The target was sporulation protein YqfC from Bacillota, possibly a single domain of it. The site comprised several strands and two loop segments, and the binder was an antibody Fv.

Target sequence: MVGEKEGKRWQQVAADFFELPREIILDLPRLTLIGKMQCLLENHRGVIEYTSERVRIAVNDGEIVIRGESLVIRCLASEEISIDGTICSIHYEG

Starting antibody: VH: QVQLVQSGAEVKKPGASVKVSCKASGYTSTGRLIHWVRQAPGQRLEWMGDIFINTGFPGYNQKFKGRVTITRDTSASTAYMELSSLRSEDTAVYYCARDRSASFGSWGQGTLVTVSS VL: DIVMTQSPLSLPVTPGEPASISCRSRQSLVYFYGLNFVAWYLQKPGQSPQLLIYKASNRASGVPDRFSGSGSGTDFTLKISRVEAEDVGVYYCFQRDVELNTFGGGTKLEIK

In silico complex, binder last:
């Protein structure tokens, strides 16, 4: 890029942001819900807190907080966490 | 590319405690879930528990809950497993392993713990 | 406890011939739609275990393509299409379940 326009054109920066590379998208947390009864969280950064009413999970840019009743982690792995129970709310806190 | 290096062999008397360390080396930008698995002579592998090194959140096999404590030092990228009230049945090789894809892709070299009178 | 039952316990095989190892659980190991958290490990004499198969059917990096995993729910199989001398050791299946991870009893593969 040369000249005055080599800097940060807003329209170009916005277009680049919305055209994210696949590698960046695959690194973002992904939450999949099956009704209110089960969820799978991928690309997490670890469990912070786990109770039957609340699961707090670190992600790249904050935390995901799952609140509910009778929450149970079914699989706890470095790339995914599956949670069963009655899911009442999900908050992305960053 | 992650290497796991464990502390050396230990000989203990019944009733004592042992603390085994597992230092993870190599770069990673993801959470660091480390597991502990033991194998008594001639026996199957047995999962003991795990920990996220970054958050410090541990999980335990209920068989060992009350005797096993898993901790970490985040700045040293090291996990620890302490087993108390040792019995002769606790004689085993103790492994640490790093979680990847819900499986144990990298294993430490093992630490022999011998419990004898 | 989740019991993982392996068969056979001992598996003598002629080099170049196929081998098959079975692993069964009493409970389904599908903890989320379409995901079976079952793995297979080989422990060669005097070594730490090494991962062969993860999530029932995916081959770990560096594992020869003569190894394959299959199955879902309660029944899982590890197959070796052509056994080689380096394949000698004890094979373990492994499952992940609520706060508990369980290995099978092992299958000792030997060259006859």
């Amino acid at each position: 890029m040369v000249g005055e326009k080599e800097g940060k054109r807003w329209q170009q920066v916005a277009a680049d942001f919305f055209e994210l590379p696949r590698e960046i998208i695959l690194d973002l947390p992904r939450l999949t819900l099956i009704g209110k009864m089960q969820c799978l969280l991928e690309n997490h950064r670890g469990v912070i807190e786990y109770t039957s009413e609340r699961v707090r999970i670190a992600v790249n840019d904050g935390e995901i907080v799952i609140r509910g009743e009778s929450l149970v982690i079914r699989c706890l792995a470095s790339e995914e966490i599956s949670i069963d129970g009655t899911i009442c709310s999900i908050h992305y806190e960053g | 590319q992650v290497q796991l290096v464990q502390s050396g062999a230990e000989v203990k008397k019944p009733g004592a405690s042992v603390k085994v360390s597992c230092k993870a080396s190599g770069y990673t930008s993801t959470g660091r879930l480390i597991h502990w698995v033991r194998q008594a002579p001639g026996q199957r592998l047995e999962w003991m528990g795990d920990i996220f090194i970054n958050t410090g959140f541990p999980g335990y096999n209920q068989k060992f809950k009350g005797r096993v404590t898993i901790t970490r030092d985040t700045s040293a990228s090291t996990a620890y497993m302490e087993l108390s009230s040792l019995r002769s049945e606790d004689t085993a090789v103790y492994y640490c392993a790093r979680d990847r894809s819900a499986s144990f892709g990298s294993w430490g070299q093992g630490t022999l713990v011998t419990v004898s009178s | 406890d989740i019991v993982m039952t392996q068969s056979p316990l001992s598996l003598p095989v002629t080099p170049g011939e196929p081998a098959s190892i079975s692993c069964r659980s009493r409970q389904s190991l599908v903890y989320f739609y379409g995901l079976n958290f079952v793995a297979w490990y080989l422990q060669k004499p005097g070594q730490s275990p090494q991962l062969l198969i993860y999530k029932a059917s995916n081959r770990a990096s560096g594992v020869p393509d003569r190894f394959s995993g299959s199955g879902s729910g309660t029944d899982f199989t590890l197959k070796i299409s052509r056994v080689e001398a380096e394949d000698v050791g004890v094979y373990y299946c492994f499952q992940r379940d609520v706060e508990l991870n369980t290995f099978g009893g092992g299958t000792k593969l030997e060259i006859k």

Residues are numbered sequentially along each chain, not by an antibody convention. All structures and binding effects described here were computed, not measured. Each mutant was built on and compared with the best design so far, called the baseline.

## Mutant 1

Heavy-chain Asp50Tyr was paired with light-chain Phe32Leu. Asp50 had no steady target contact, while Phe32 lay against target Thr32, Ile34, Gln38, Cys39 and Leu40. Predicted binding was improved, and both substitutions entered the baseline. Tyr50 reached target Leu76, and Leu32 kept Ile34, Gln38 and Leu40. Covering a leucine with an aromatic ring plausibly helped, though neither substitution was tested alone.

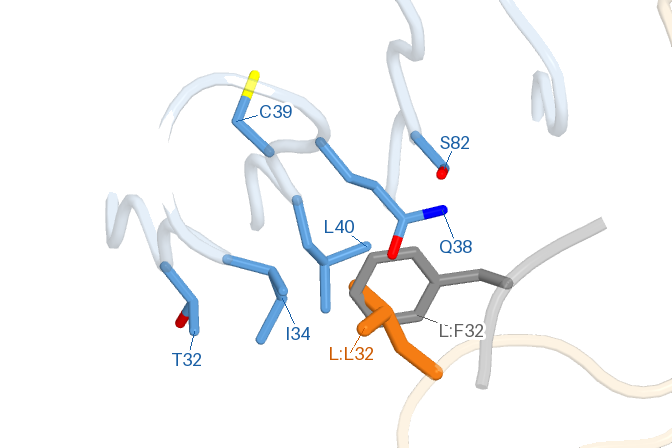
Light-chain Phe32Leu near target Ile34, Gln38 and Leu40, with the old side chain gray, the new one orange and the target blue. Throughout, dashed lines are the polar contacts of just the one model drawn; the discussion ignores those that don't recur across predictions.

## Mutant 2

The light chain received Tyr33Asp and Glu99Gln. Tyr33 hydrogen-bonded to target Thr32 and touched Leu40; Glu99 rested on target Tyr50. Predicted binding was unchanged, so the baseline stood. Asp33 made no steady contact and Gln99 only grazed target Val72, suggesting that the old contacts were dispensable.

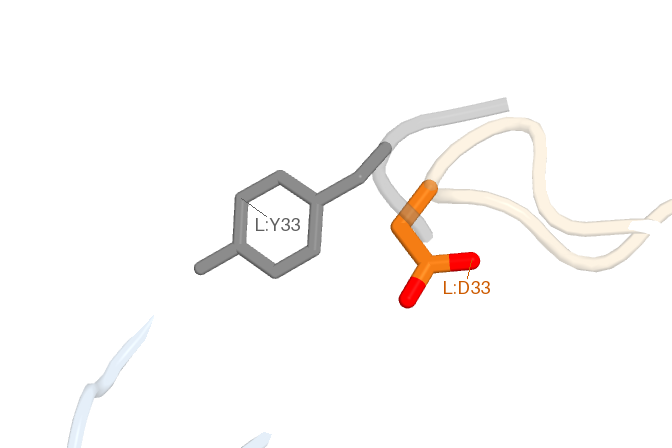
Light-chain Tyr33Asp, with the old binder overlaid on the new pose and no target residue close enough to draw.

## Mutant 3

Two heavy-chain arginines were replaced, by Arg32Leu and Arg100Lys. Arg32 had no steady target contact, and Arg100 brushed target Ser78 and Glu79. The mutant came out ahead in the prediction and became the baseline. Neither new residue added contacts, while packing on target Ile48 passed from heavy-chain Thr55 to Phe57. The contacts did not explain the gain.

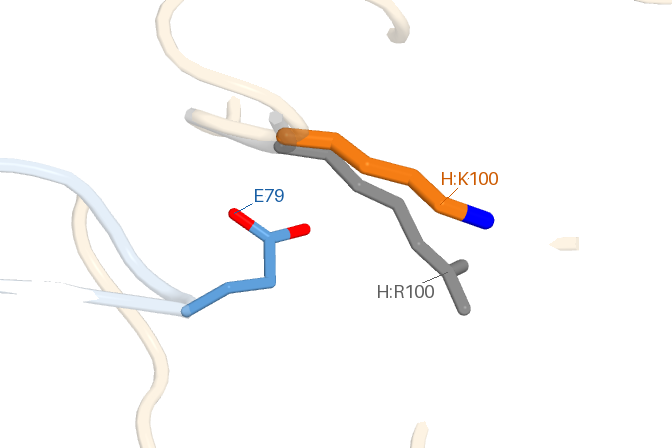
Heavy-chain Arg100Lys beside target Glu79.

## Mutant 4

Heavy-chain Pro58Thr accompanied the light-chain reversion Leu32Phe. Pro58 lacked steady contacts, and Leu32 touched target Ile34, Gln38 and Leu40. Predicted affinity was about the same, and neither was kept. Thr58 stayed off the target, while Phe32 regained target Thr32 and Cys39. That patch appeared to accept either leucine or phenylalanine.

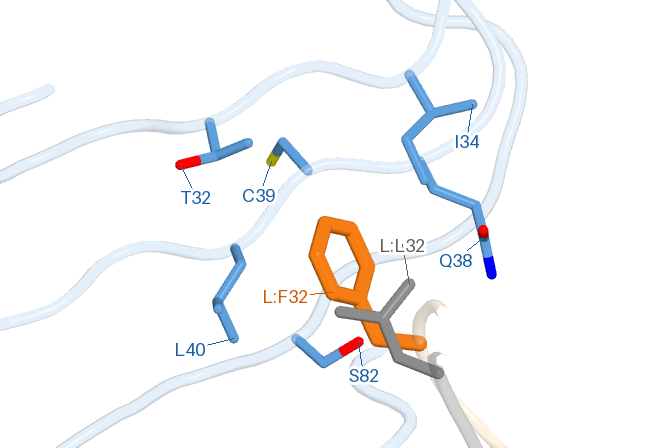
Light-chain Leu32Phe among target Thr32, Ile34, Gln38, Cys39 and Leu40.

## Mutant 5

This mutant combined heavy-chain Phe52Pro and light-chain Leu32Val. Phe52 nestled against target His44, Gly46, Val47 and Leu76, and Leu32 against Ile34, Gln38 and Leu40. Predicted binding was greatly reduced, and the pair was dropped. No reliable pose emerged. Proline may have removed important packing or distorted the loop, but the shorter valine could also have contributed.

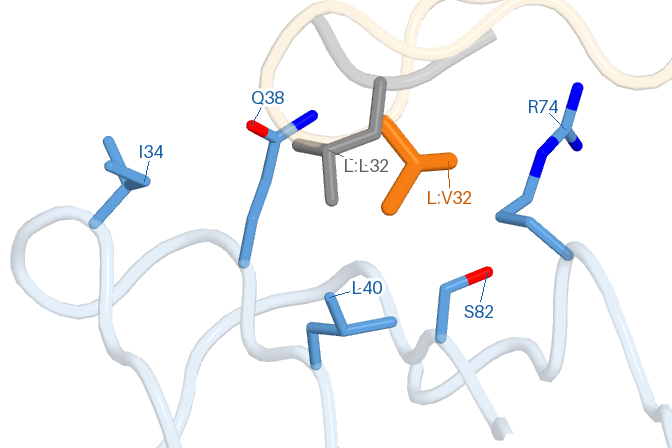
Light-chain Leu32Val near target Ile34, Gln38 and Leu40.

## Mutant 6

The heavy chain took Phe52Leu and Ser101Ile. Phe52 bridged the target's His44–Val47 loop and Leu76, while Ser101 made a backbone hydrogen bond to target Glu79. The pair was expected to reduce affinity sharply and was discarded. Again the pose was too uncertain to read. Loss of the Phe52 ring was a shared suspect, though Ile101 could not be cleared.

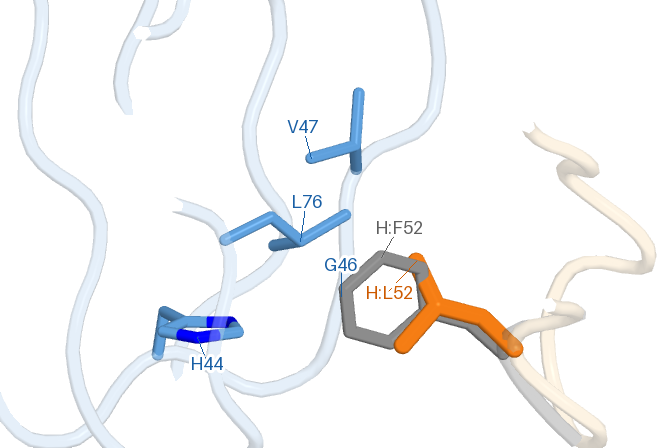
Heavy-chain Phe52Leu with target His44, Gly46, Val47 and Leu76.

## Mutant 7

Heavy-chain Leu33Tyr was made with light-chain Leu32Ile. Leu33 sat on target Leu76 and Ala77; Leu32 touched Ile34, Gln38 and Leu40. Predicted affinity was much lower, and the baseline was retained. Tyr33 added target Ser78 and a hydrogen bond to the Leu76 backbone, and Ile32 added Cys39, but heavy-chain Asp99 lost its packing on Ala77. The tyrosine hydroxyl may have crowded that region, or isoleucine's branching may have fitted poorly.

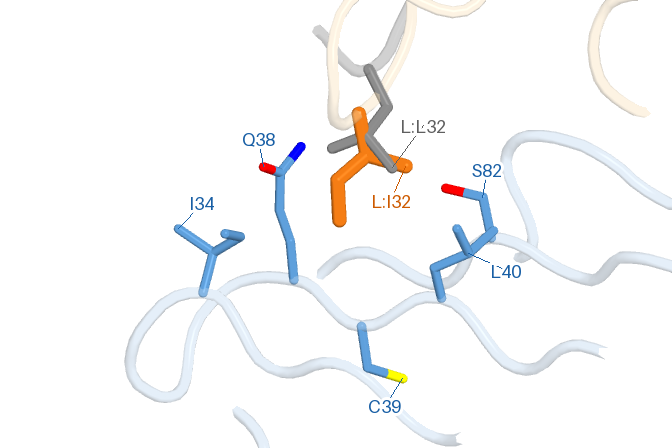
Light-chain Leu32Ile beside target Ile34, Gln38, Cys39 and Leu40.

## Mutant 8

Heavy-chain Phe52Leu was next paired with light-chain Tyr31His. Phe52 contacted target His44, Gly46, Val47 and Leu76, while Tyr31 touched Arg74, Cys75 and Ser82, hydrogen-bonding to the last. The mutant came out far behind in the prediction and was set aside. Leu52 lost His44, His31 kept only Arg74, and heavy-chain Phe57 lost Ile48 and Glu49. The recurring pattern suggested that the broad Phe52 ring supported the whole heavy-chain grip on this loop.

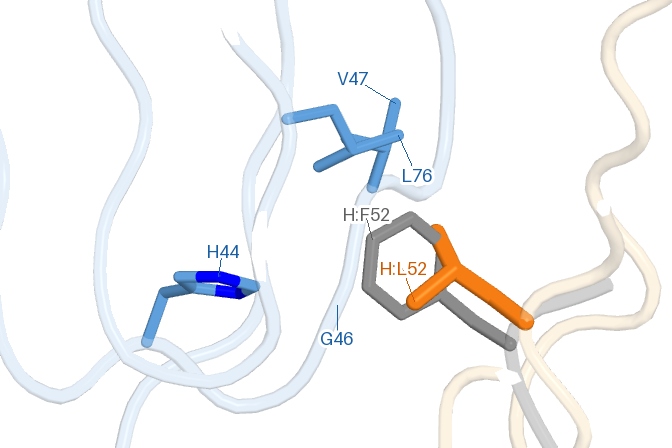
Heavy-chain Phe52Leu against target His44, Gly46, Val47 and Leu76.

## Mutant 9

Lys100Leu and Ser101Thr altered neighboring heavy-chain positions. Lys100 skimmed target Ser78 and Glu79, and the Ser101 backbone bonded to Glu79. Predicted binding was essentially unchanged, and neither was adopted. Leu100 remained peripheral and Thr101 kept the hydrogen bond, probably because it required no particular side chain.

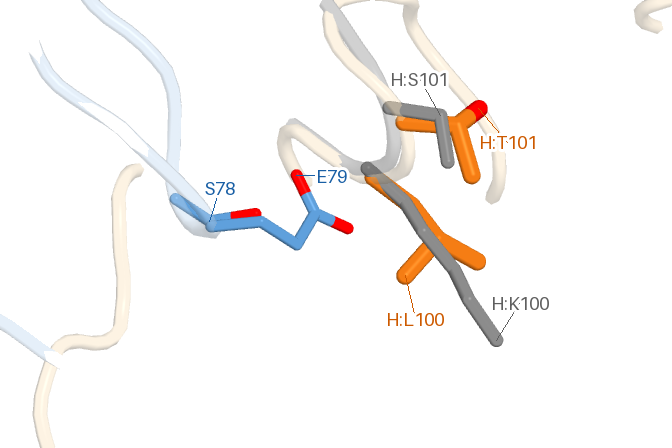
Heavy-chain Lys100Leu and Ser101Thr near target Ser78 and Glu79.

## Mutant 10

The light chain received Val38Leu and Val98Pro. Val38 had no steady contact, and Val98 leaned on target Arg74. The mutant came out level in the prediction, leaving the baseline in place. Leu38 stayed off the target, while Pro98 spread along the target strand from Ile73 to Leu76. Wider contact brought no evident benefit.

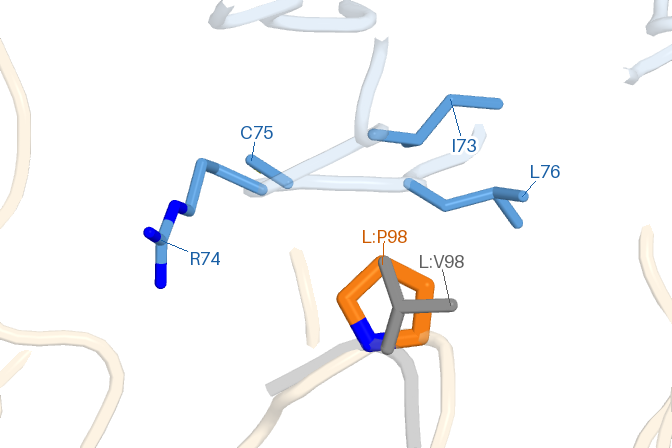
Heavy contact partners aside, light-chain Val98Pro is shown along target Ile73, Arg74, Cys75 and Leu76.

## Mutant 11

The heavy-chain reversion Tyr50Asp was combined with Phe57Tyr. Tyr50 covered target Leu76, and Phe57 ran along target Val47 to Tyr50. Predicted binding was strongly reduced, so both were rejected. Tyr57 kept the same partners, but Asp50 made no steady contact and heavy-chain Leu33 also lost Leu76. Uncovering that leucine was the likelier cause, although the added hydroxyl at position 57 may have mattered.

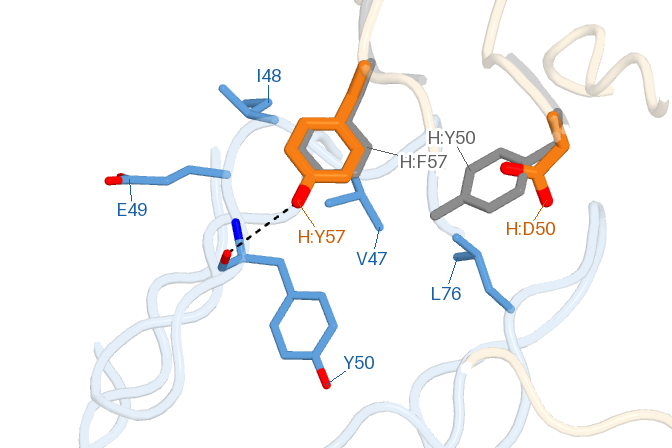
Heavy-chain Phe57Tyr and Tyr50Asp with target Val47, Ile48, Glu49, Tyr50 and Leu76.

## Mutant 12

Heavy-chain Asp99Thr joined light-chain Leu32Phe. Asp99 touched target Ala77 and hydrogen-bonded to Ser78, close to the like-charged Glu79; Leu32 touched Ile34, Gln38 and Leu40. Predicted affinity was far lower, and the baseline stood. Thr99 kept the Ser78 bonds but lost Ala77, while Phe32 again added Thr32 and Cys39. Since Phe32 had been tolerated in mutant 4, suspicion fell on Thr99: aspartate's fit apparently outweighed any charge repulsion.

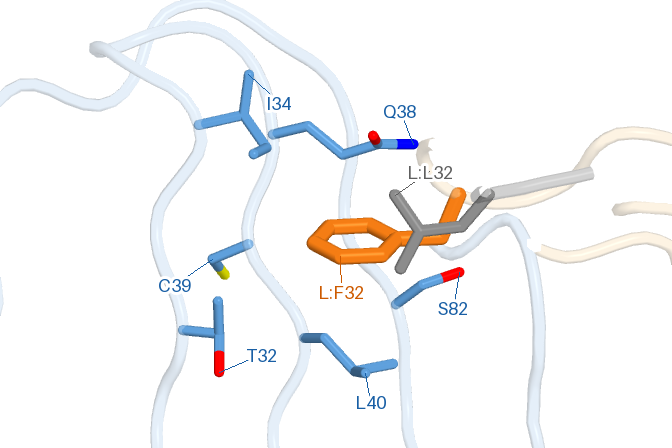
Light-chain Leu32Phe near target Thr32, Ile34, Gln38, Cys39 and Leu40.

## Mutant 13

Heavy-chain Tyr50Ser was tried with light-chain Tyr33Ile. Tyr50 rested on target Leu76, and in this baseline Tyr33 touched Ile34. The pair was expected to reduce affinity and was not kept. Ile33 touched target Thr32 and Leu40 instead. Ser50 made no steady contact, and heavy-chain Leu33 again lost Leu76, suggesting that a small polar residue could not replace the ring.

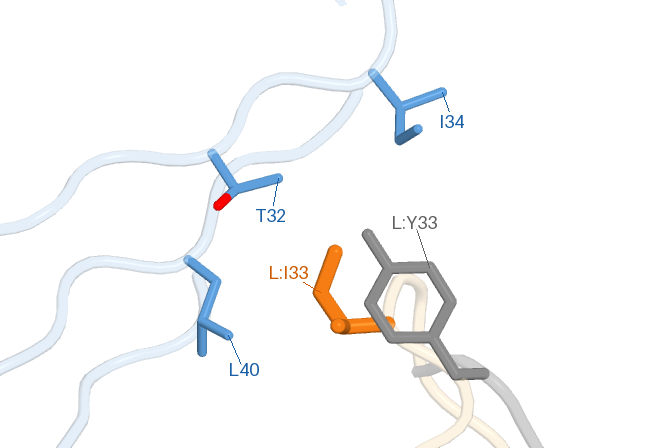
Light-chain Tyr33Ile beside target Thr32, Ile34 and Leu40.

## Mutant 14

Heavy-chain Ser101Arg came with light-chain Tyr31Met. Ser101 bonded through its backbone to target Glu79; Tyr31 touched Arg74 and Cys75 and hydrogen-bonded to Ser82. Predicted binding was about unchanged, and neither was carried forward. Arg101 kept the backbone bond without forming a salt bridge. Met31 retained only Arg74, as His31 had, which pointed further toward Phe52Leu as the cause in mutant 8.

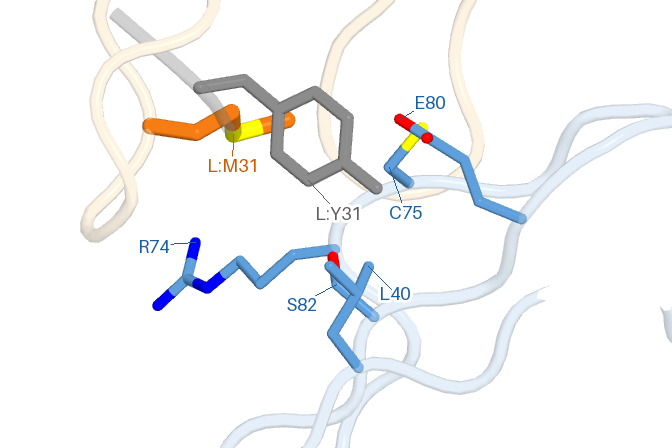
Light-chain Tyr31Met near target Arg74, Cys75 and Ser82.

## Mutant 15

The heavy chain received Leu33Phe and Ser101His. Leu33 lay on target Leu76 and Ala77, and the Ser101 backbone bonded to Glu79. Predicted affinity was higher, and both entered the baseline. Phe33 kept the same partners, while His101 kept the bond and also packed against Glu79. Light-chain Val98 gained Leu76, and heavy-chain Thr55 regained Ile48. A larger nonpolar surface without tyrosine's hydroxyl may have suited position 33, but the histidine could equally deserve credit.

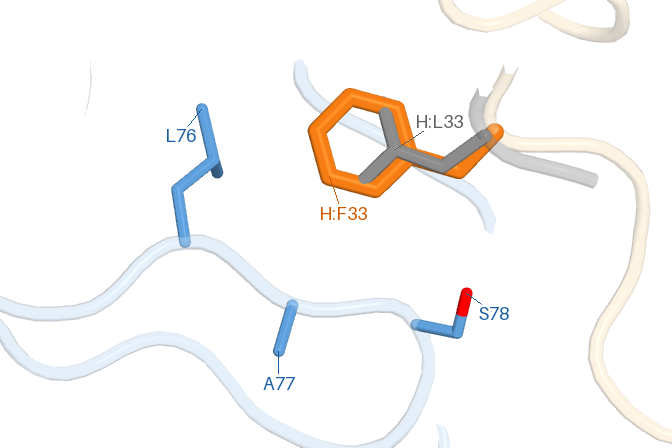
Heavy-chain Leu33Phe beside target Leu76, Ala77 and Ser78.

## What the predictions favored

Mutant 15 was the best design, with a confidently modelled interface and predicted binding far better than the start. It carried heavy-chain Arg32Leu, Leu33Phe, Asp50Tyr, Arg100Lys and Ser101His, plus light-chain Phe32Leu.

Final antibody: VH: QVQLVQSGAEVKKPGASVKVSCKASGYTSTGLFIHWVRQAPGQRLEWMGYIFINTGFPGYNQKFKGRVTITRDTSASTAYMELSSLRSEDTAVYYCARDKHASFGSWGQGTLVTVSS VL: DIVMTQSPLSLPVTPGEPASISCRSRQSLVYLYGLNFVAWYLQKPGQSPQLLIYKASNRASGVPDRFSGSGSGTDFTLKISRVEAEDVGVYYCFQRDVELNTFGGGTKLEIK

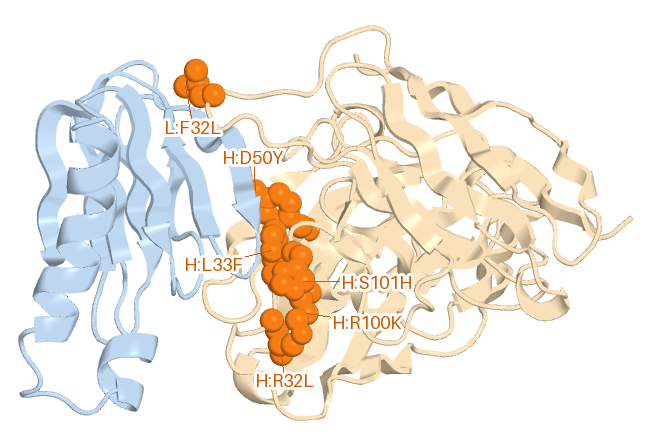
The final complex, with the target pale blue, the binder pale orange and the substituted side chains as orange spheres.

The predictions favored an aromatic cluster around target Leu76, formed by heavy-chain Phe33, Tyr50 and Phe52, with Phe52 and Phe57 also covering the target stretch from His44 to Tyr50. Polar contacts bordered it: heavy-chain Asn54 and Thr55 bonded to the backbones of target Arg45 and Val47, Asp99 held Ser78, and position 101 bonded to Glu79, with serine, threonine, arginine or histidine accepted. Light-chain Arg96 bonded to the Leu76 backbone and Lys55 paired with Glu80, though neither was varied.

Heavy-chain position 100 and light-chain positions 31, 33, 98 and 99 appeared more forgiving, and light-chain position 32 accepted leucine or phenylalanine. Because substitutions came in pairs, individual effects remained inferences. The predictions argued most against losing the heavy-chain rings at 50 and 52 or replacing Asp99 with threonine, and less certainly against tyrosine at heavy-chain 33 or 57 and valine or isoleucine at light-chain 32.